# Reading a Binding Site Through Its Mutations: A Minibinder Against a MarR-Type Domain

The target is an HTH marR-type domain-containing protein from Cupriavidus, a member of a family of bacterial transcription regulators. Its binding site poses a mixed chemical problem. Greasy residues (Ile80, Ala81, Met86, Pro89, Val97, Tyr100) sit among charged ones (Asp77, Arg87, Asp103) and polar ones (Gln82, Gln104). A binder must cover the first group without leaving the others badly matched.

Target sequence: MSRTTPPPAAFDGYLTQHLARAHAAVQARLEAALAAEGVQVEHWKVLRVLADAHGHAMGEVAQSLLMHPPTLTKLVDKMIAQGLAMRSPDSADNRRVLLYATDQGLELSARLDALVQAHEDSLVHRLGAAKARQLRTLLSTLDETRGPAPG

Starting minibinder, 92 residues: MLKKAVKELKEILKKGNISIALSLVSFLSSVYGIDEDSPLIKYLKKKKKKKKTKFEKNYENYLRESYRFMKKQGYSDEETIEFLVFEAKRIQ

Co-folded model of the target and the binder:
């Protein structure tokens, strides 16, 4: 009894693969929750920046979100058309245009924040509080670029 | 000045976005309370439907909020309307 060559082994045991799968699963559920409000994760990210109700330059928002300026411009234009954002010239510097959330955008931001919080609470509940804290610590260790602290 | 607004409305209609043009006409009429004799304004007012779409409601709300905000910042009506119309042209 001979068999064809098995497919290349998946790296299922690698931490990198586990992190990618966990991220994809968690992200997909978050995206589904946000879709119920008719928005994508990018809408929520922009609204989070604008939630302080202050004006933000387009370049600042693009840099904060690690987004190419033309991509942000298209997203913002869509959000303006949806009544979630607006631009206004900066009265202190006529060469600047600042981005703001509308009142409707701020209201949506609050609802989206509640959805994201509920999603986080569900994750914590599924893991248990102690394991969720441990996981956060372990993930933070991976996020650092420095070696172990002395002592 | 409505002359500049009419020119930009023509640009918006060339791209086929009648909902933005209708929202702009509705907003401009509410701010100025006037009938512009332009054939384009008359055409758009005739095209207004009794029931607004969700898009039109949202876009009109944006126009109103942005108008109030810019007035609060000290911009004149003319400066504010010109900016909102220019933004509408760019958004398409």
């Amino acid at each position: 009894m001979s068999r064809t060559t098995p497919p290349p082994a998946a790296f299922d045991g690698y931490l990198t693969q586990h992190l990618a799968r966990a991220h994809a699963a968690v992200q997909a559920r978050l995206e589904a929750a946000l879709a119920a409000e008719g928005v994508q994760v990018e809408h929520w990210k922009v609204l989070r920046v604008l939630a302080d109700a202050h004006g933000h330059a387009m370049g600042e928002v693009a840099q904060s979100l690690l987004m190419h300026p033309p991509t942000l411009t298209k997203l913002v234009d869509k959000m303006i058309a949806q009544g979630l954002a607006m631009r206004s010239p900066d009265s202190a510097d006529n060469r600047r245009v600042l981005l703001y959330a509308t009142d409707q955008g701020l209201e949506l931001s609050a609802r989206l924040d509640a959805l994201v919080q509920a999603h986080e609470d569900s994750l914590v509940h599924r893991l248990g509080a102690a394991k969720a804290r441990q996981l956060r610590t372990l993930l933070s260790t991976l996020d650092e670029t420095r070696g172990p602290a002395p002592g | 000045m409505l002359k500049k607004a009419v020119k930009e409305l023509k640009e918006i209609l060339k791209k086929g976005n009648i909902s933005i043009a209708l929202s702009l006409v509705s907003f401009l009429s509410s701010v100025y309370g006037i009938d512009e004799d332009s054939p384009l304004i008359k055409y758009l007012k005739k095209k207004k439907k009794k029931k607004k779409t969700k898009f039109e409601k949202n876009y009109e709300n944006y126009l109103r909020e942005s108008y109030r905000f810019m007035k609060k910042q000290g911009y004149s009506d003319e400066e504010t309307i010109e900016f909102l119309v220019f933004e509408a042209k760019r958004i398409q």

The binder meets this site mainly with helix 4 (Phe55 to Gln73), the loop residue Tyr75, and helix 5 (Phe83 to Ile91). Every mutation below is in the binder, and each variant is compared with the working design, the best so far. Structures and outcomes alike are computed, not measured: a structure prediction model's interface score stands in for the change in binding.

## Phe55→Arg, Glu65→Leu, Phe83→Trp

What happens when a ring becomes a charge, an acid becomes greasy, and a second ring grows?

Prediction: the variant is strongly disfavored by the calculation, and the working design stays. Before, Phe55 covers target Ala81, Glu65 hydrogen-bonds to the backbone of Asp103, and Phe83 spans Arg87, Ser88, Pro89 and Val97. Afterward the model finds no reliable pose. One likely factor is Leu65, whose side chain cannot hydrogen-bond.

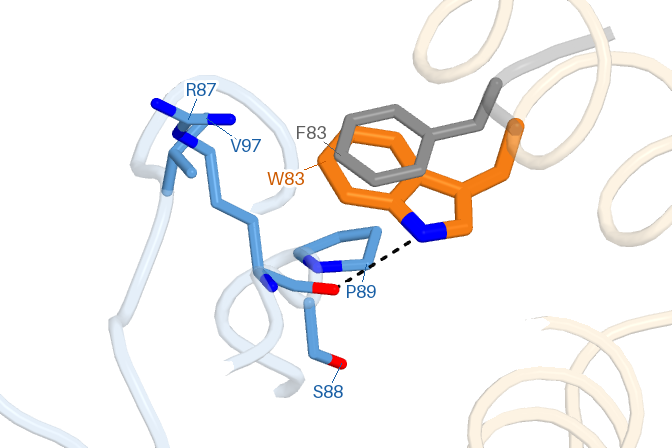
Phe83→Trp beside target Arg87, Ser88, Pro89 and Val97, with the old side chain gray, the new one orange and the target blue. Here and below, any dashes link polar atoms that lie close in one sampled model; some don't hold up in repeat predictions, and the text doesn't count them.

## Asn58→Tyr, Tyr62→Leu, Tyr75→Leu, Arg90→Tyr

Can two tyrosines become leucines while two other positions become tyrosines?

Prediction: this variant scores far below the working design, which is kept. Asn58 had rested on target Gln82, Tyr62 on Ile80 and Met86, and Tyr75 on Pro89, while Arg90 formed a salt bridge with Asp77. No trustworthy placement replaces them. Tyr90 carries no charge to pair with Asp77, which may contribute.

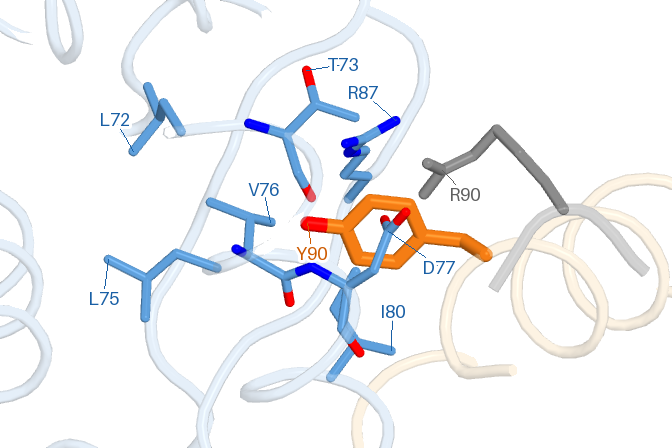
Arg90→Tyr laid onto the earlier pose, near target Asp77, Ile80 and Arg87.

## Asn58→Arg, Tyr59→Leu, Glu65→Asn

Is a shorter, neutral side chain at 65 acceptable when two neighbors on helix 4 also change?

Prediction: predicted affinity falls sharply, so nothing is carried forward. In the working design, Asn58 meets target Gln82, Tyr59 lightly grazes Ile80 and Ala81, and Glu65 reaches Thr102 and Asp103. The variant's own contacts cannot be read with confidence. Asn65 is shorter than glutamate and may fall short of Asp103, but three mutations share the result.

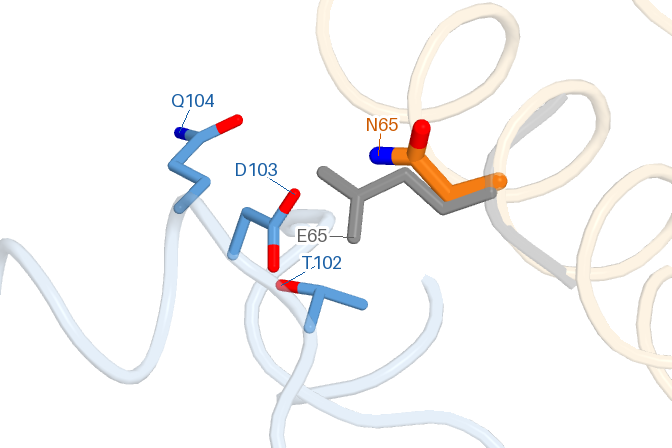
Glu65→Asn laid onto the earlier pose, near target Thr102, Asp103 and Gln104.

## Glu65→Lys

Glu65 places a negative charge close to target Asp103, also negative. Does reversing it help?

Prediction: the variant is far inferior by the score, and the working design remains. Glu65 touches Thr102 and Asp103 and hydrogen-bonds to the backbone of Asp103; with Lys65, the binding pose becomes unreliable. Opposite charges should attract, so simple electrostatics does not explain this loss, and the old contacts do not settle it.

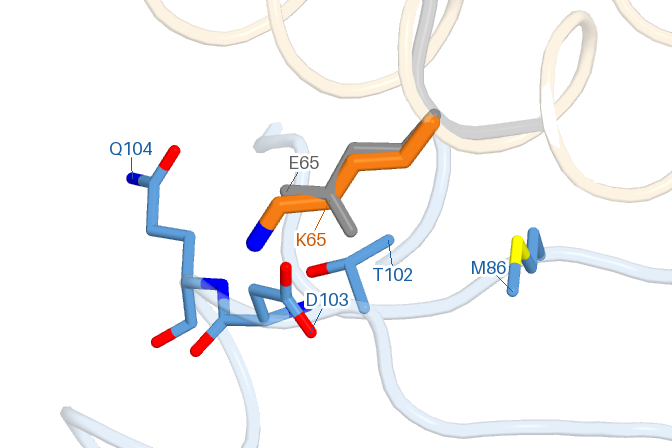
Glu65→Lys laid onto the earlier pose, near target Met86, Thr102, Asp103 and Gln104.

## Asn58→Asp, Ser66→Gln, Ile91→Ala

How does the interface take a new charge, a longer amide and a trimmed greasy residue?

Prediction: the calculation disfavors the combination heavily; the working design is unchanged. Asn58 had sat against target Gln82, Ser66 against Met86, and Ile91 against Ile80. None of these contacts can be traced in a dependable new pose. Alanine offers less greasy surface to Ile80 than isoleucine, a plausible but unisolated cause.

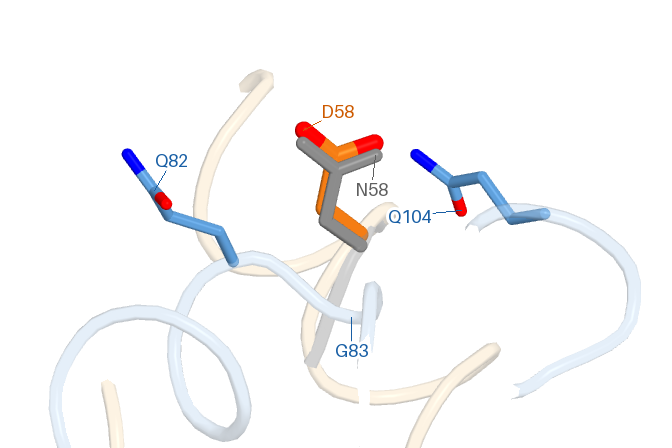
Asn58→Asp laid onto the earlier pose, near target Gln82, Gly83 and Gln104.

## Arg90→Gln

Arg90 pairs with target Asp77 but also lies near Arg87, a like charge. Is a neutral amide a fair compromise?

Prediction: by the score, Gln90 is much worse than Arg90, which stays in the working design. The salt bridge with Asp77 is the notable old contact, and the variant yields no pose firm enough to show a substitute. Because this mutation stands alone, the drop belongs to it. Losing the charge that answers Asp77 is the likely reason.

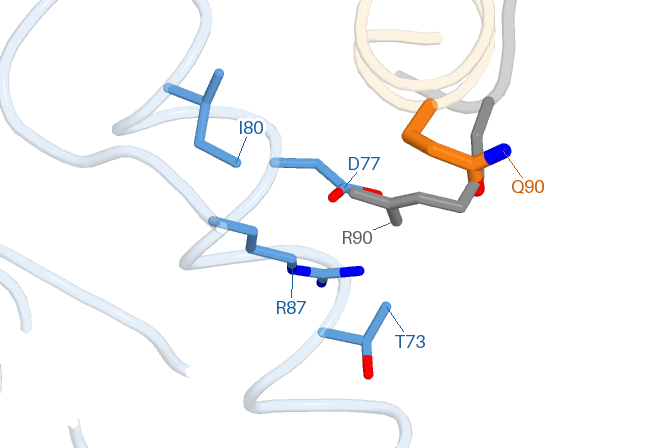
Arg90→Gln laid onto the earlier pose, near target Thr73, Asp77, Ile80 and Arg87.

## Glu65→Gln

What if position 65 loses its charge but keeps its length?

Prediction: the variant is favored by the calculation, a plain gain, and becomes the working design. Gln65 still touches target Thr102 and Asp103 and still hydrogen-bonds to the backbone of Asp103. Elsewhere, Ile91 now also reaches Ala81. The gain fits relief from the like charge at Asp103 with the old contacts kept; Lys65 shows that removing the negative charge is not enough by itself.

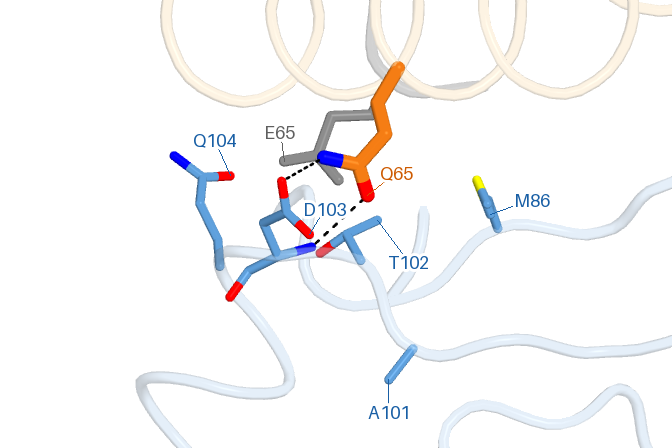
Glu65→Gln beside target Met86, Ala101, Thr102, Asp103 and Gln104.

## Phe55→Gln, Tyr62→Phe, Arg90→Leu

Does Tyr62 need its hydroxyl, and can positions 55 and 90 swap character around it?

Prediction: predicted affinity drops a long way, and Gln65 goes forward without these additions. Phe55 had covered target Ala81, Tyr62 had met Ile80 and Met86, and Arg90 had paired with Asp77 while lying along Arg87. The new arrangement is too uncertain to read. Uncharged Leu90 cannot restore the salt bridge, though the hydroxyl question stays open.

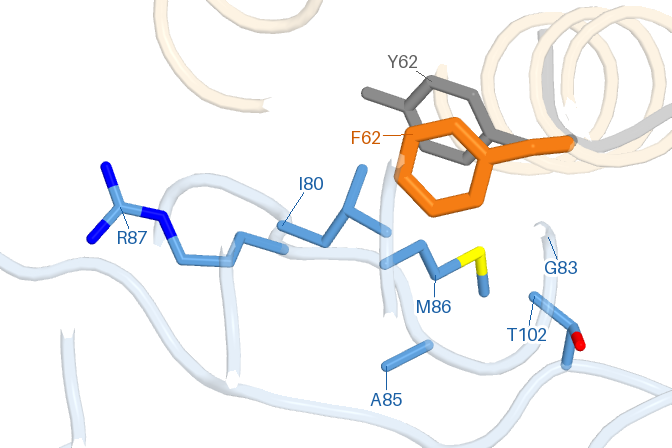
Tyr62→Phe laid onto the earlier pose, near target Ile80, Gly83, Met86 and Thr102.

## Asn61→Leu, Tyr62→Leu, Ser66→Asp, Glu87→Asp

Would more grease in mid-helix and a shorter acid on helix 5 suit the site?

Prediction: the variant scores far below the working design, which survives intact. There, Asn61 hydrogen-bonds to target Gln104, Tyr62 covers Ile80 and Met86, Ser66 only skims Met86 and Arg87, and Glu87 forms a salt bridge with Arg87. The model commits to no clear replacement. Leu61 has no polar group to offer Gln104, one possible reason among four changes.

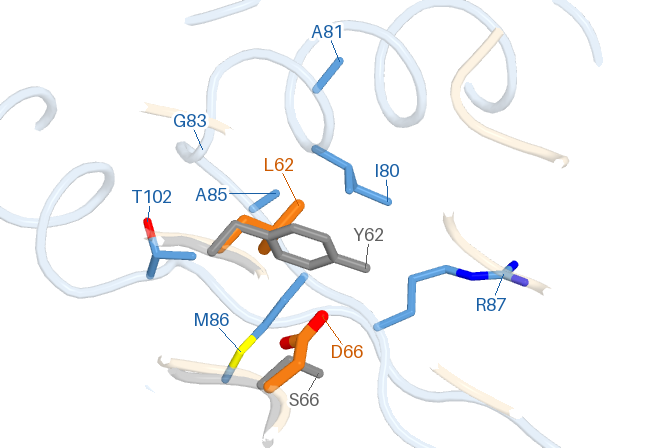
Tyr62→Leu and Ser66→Asp laid onto the earlier pose, near target Ile80, Gly83, Met86 and Arg87.

## Phe55→Met, Tyr62→Leu, Phe69→Tyr, Tyr75→Leu

Can flexible greasy side chains stand in for rings, with a hydroxyl added at 69?

Prediction: the calculation again comes out strongly against the variant, and the working design holds. Here the new contacts are readable. Leu62 meets target Ile80, Gly83, Met86 and Thr102, and Tyr69 gains a hydrogen bond to Tyr100 but gives up Met86. Met55 and Leu75 make only glancing contact, and Arg90 loses its salt bridge with Asp77. That lost charge pairing may outweigh the gains.

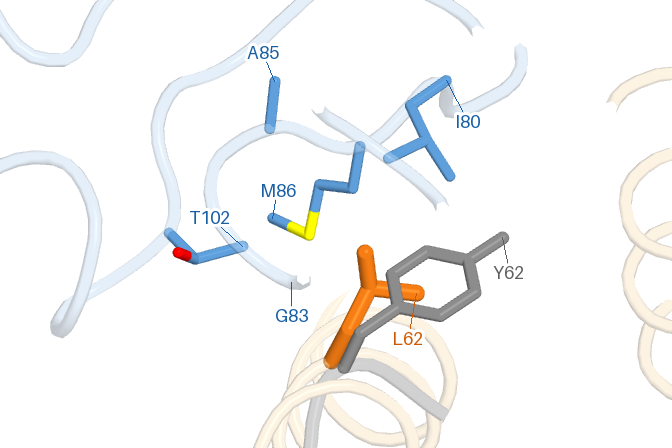
Tyr62→Leu beside target Ile80, Gly83, Ala85, Met86 and Thr102.

## Asn58→His, Tyr59→Phe, Tyr75→Asn, Phe86→Trp

How much do a lost hydroxyl, a lost ring and two other swaps matter together?

Prediction: the variant is far inferior by the score and is set aside. Asn58 had brushed target Gln82, Gly83 and Gln104, Tyr59 had covered Ala81, and Tyr75 had covered Pro89; Phe86 had no steady target contact. No convincing pose emerges. Asn75 gives Pro89 a smaller, polar partner in place of an aromatic ring, which may be part of the cost.

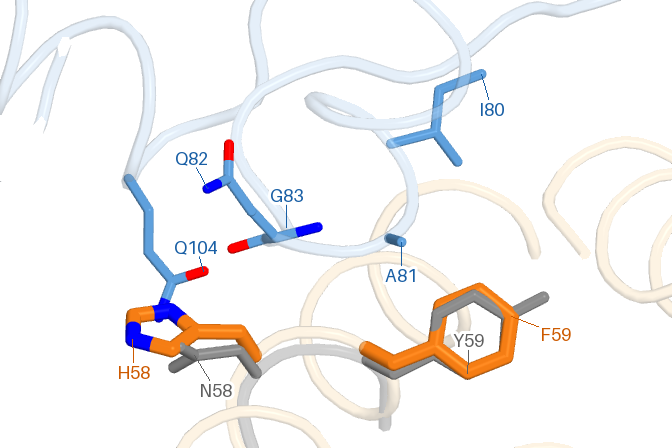
Asn58→His and Tyr59→Phe laid onto the earlier pose, near target Ile80, Ala81, Gln82, Gly83 and Gln104.

## Val6→Phe, Tyr62→Ala, Ser66→Asn

What follows when a large ring shrinks to a methyl group while a nearby serine becomes an amide?

Prediction: predicted affinity rises plainly, and all three mutations enter the working design. Ala62 leaves target Ile80 and Met86 and sits against Gly83. Asn66 settles on Met86 and hydrogen-bonds to Ser88 and to the backbone of Arg87. Tyr59 now covers Ile80, Gln65 reaches Met86, and Phe55 shifts from Ala81 to Gln82. The new polar contacts plausibly help, but the three mutations are not separated; Phe6 lies away from the interface.

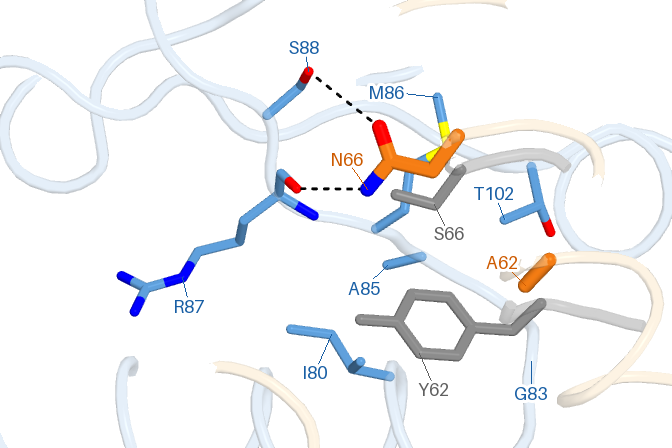
Tyr62→Ala and Ser66→Asn beside target Ile80, Gly83, Met86, Arg87 and Ser88.

## Phe55→Leu, Met70→Glu, Glu87→Gln, Arg90→Gln

Can helix 5 give up both of its charges at the interface while helix 4 gains one?

Prediction: the score falls steeply, leaving the working design as it was. Phe55 had met target Gln82, Met70 had met Pro89, and Glu87 and Arg90 had formed salt bridges with Arg87 and Asp77. The resulting pose is not dependable. Neutral glutamines cannot keep those charge pairs, a likely contributor given that Arg90→Gln also fails alone.

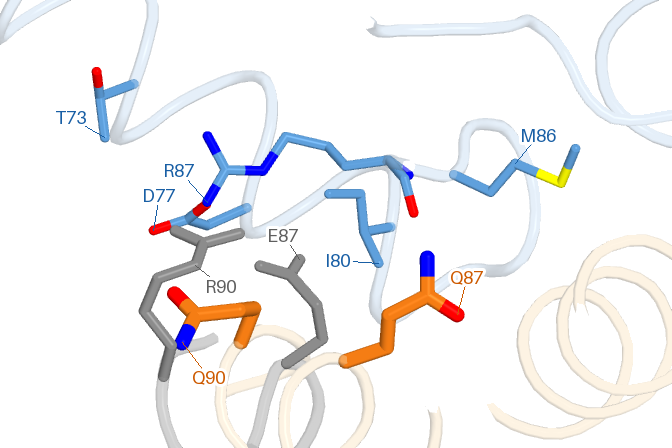
Arg90→Gln and Glu87→Gln laid onto the earlier pose, near target Asp77, Ile80, Met86 and Arg87.

## Asn58→Arg, Gln65→Asn, Ile91→Ala

Is one carbon less at 65 tolerated alongside a smaller residue at 91?

Prediction: the calculation strongly disfavors this set, so the working design continues. Asn58 had touched target Gly83 and Gln104. Gln65 had hydrogen-bonded to both the side chain and the backbone of Asp103, and Ile91 had covered Asp77, Ile80 and Ala81. Their successors have no well-defined places. Ala91 has less greasy surface for Ile80 and Ala81, which may matter here.

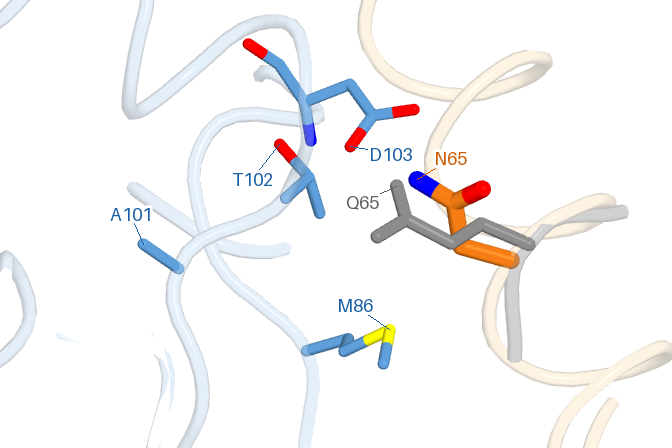
Gln65→Asn laid onto the earlier pose, near target Met86, Ala101, Thr102 and Asp103.

## Asn58→Tyr, Gln65→Asn, Tyr75→Thr

And if Asn65 comes instead with a bulky 58 and a small 75?

Prediction: this variant too lands far below the working design, which is retained. The contacts at stake are those of Asn58 with target Gly83 and Gln104, Gln65 with Met86, Thr102 and Asp103, and Tyr75 with Pro89. The model offers no solid view of what replaces them. Tyr58 is much larger than asparagine and may crowd its surroundings.

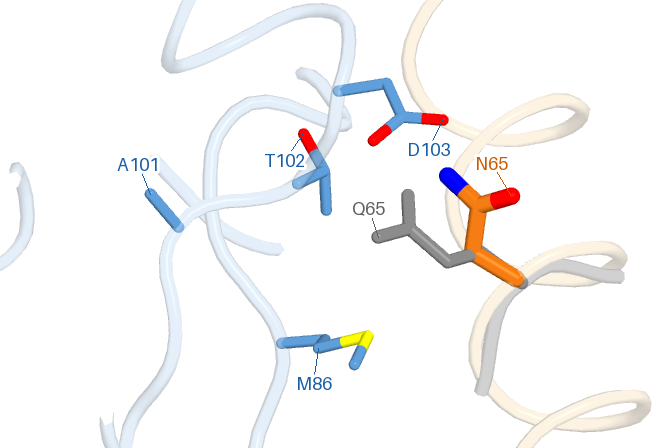
Gln65→Asn laid onto the earlier pose, near target Met86, Ala101, Thr102 and Asp103.

## Tyr59→Met, Asn66→Asp, Met70→Trp, Gln73→Asn

Can helix 4 absorb four substitutions that keep much of its greasy and polar pattern?

Prediction: predicted affinity collapses, and none of the four is adopted. Tyr59 had covered target Ile80 and Ala81, Asn66 had bonded to Ser88 and the Arg87 backbone, Met70 had met Pro89, and Gln73 had hydrogen-bonded to Ser91. The pose is lost to uncertainty. Asn73 is shorter than glutamine and may not reach Ser91, though no single mutation can be blamed.

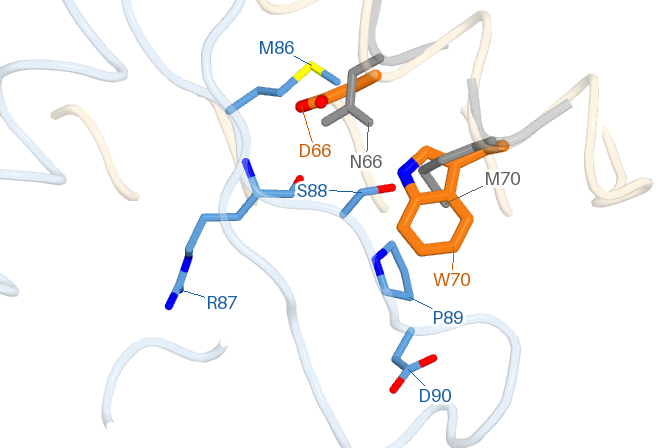
Met70→Trp and Asn66→Asp laid onto the earlier pose, near target Met86, Arg87, Ser88, Pro89 and Asp90.

## Tyr32→Pro, Lys52→Met, Asn61→Ser, Ala88→Gly

Three of these positions have no steady target contact. Can such changes register at all?

Prediction: the variant is superior by the score, plainly so, and becomes the working design. Ser61, like Asn61 before it, only lightly meets target Gln104. The one recorded gain is a hydrogen bond from the backbone of Asn58 to Gln104. The contacts explain little of the improvement, and the four mutations cannot be told apart.

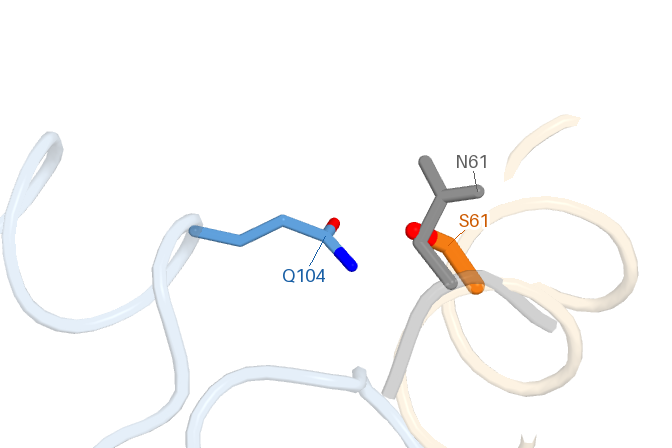
Asn61→Ser beside target Gln104.

## Tyr59→Val, Ala62→Thr, Tyr75→Leu

Do branched side chains at 59 and 62 suit the helix face, with leucine at 75?

Prediction: the variant is disfavored by a wide margin, and the working design stands. Val59 keeps target Ala81 but loses Ile80. Thr62 has only faint contacts, and Leu75 still covers Pro89. Asn58 drops Gln104, and its side chain hydrogen-bonds to the backbone of Gln82 instead. Valine is smaller than tyrosine, which fits the lost reach to Ile80.

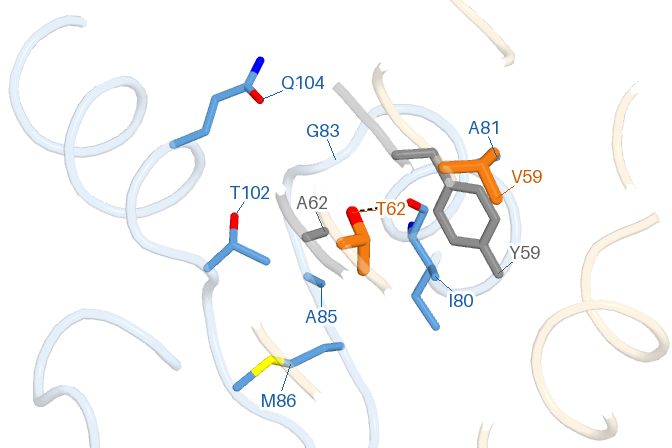
Ala62→Thr and Tyr59→Val beside target Ile80, Ala81, Gly83, Met86 and Gln104.

## The best design

The overall best is the variant that added Pro32, Met52, Ser61 and Gly88 to the earlier Phe6, Ala62, Gln65 and Asn66. It scores far above the starting design, with a confidently predicted interface.

Final sequence: MLKKAFKELKEILKKGNISIALSLVSFLSSVPGIDEDSPLIKYLKKKKKKKMTKFEKNYESALRQNYRFMKKQGYSDEETIEFLVFEGKRIQ

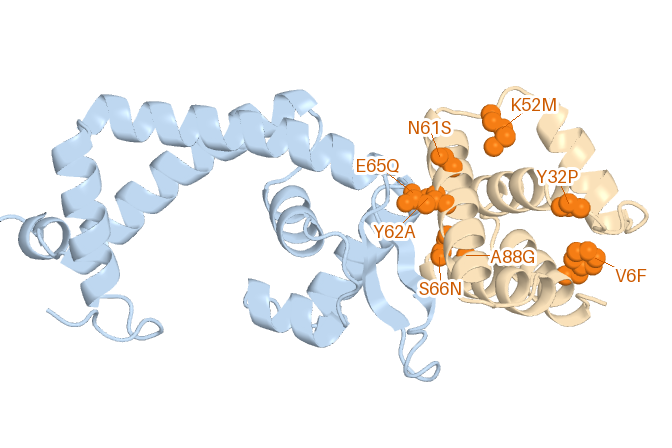
The whole final complex, target pale blue and binder pale orange, with side chains that differ from the start as orange spheres.

## What this target wants from a binder

The predictions favor a positive charge at binder position 90, facing target Asp77. Arg90→Gln fails alone, and tyrosine and leucine fail in combinations. At 65, they favor a neutral side chain of glutamine's length near Asp103: glutamine beats glutamate, lysine fails alone, and leucine and asparagine fail only in company.

Around Met86, Arg87 and Ser88, small Ala62 with polar Asn66 is a favored pairing, though Phe6 arrived with it. Leucine, phenylalanine and threonine at 62, and glutamine and aspartate at 66, appear only in losing groups.

The greasy surface is best served by keeping Tyr59 and Ile91 over Ile80 and Ala81, Phe69 over Met86 and Tyr100, and Met70, Tyr75 and Phe83 around Pro89. Every replacement tried at these positions loses, but always alongside others, so this is caution rather than proof. The same holds for Asn58 near Gln104, Gln73 at Ser91 and Glu87 at Arg87.

What to avoid, then, is neutralizing Arg90, placing either charge at 65, or changing several contact residues at once. Mutations away from the interface deserve a look too, since one group made up mostly of them is predicted to help for reasons the contacts do not show.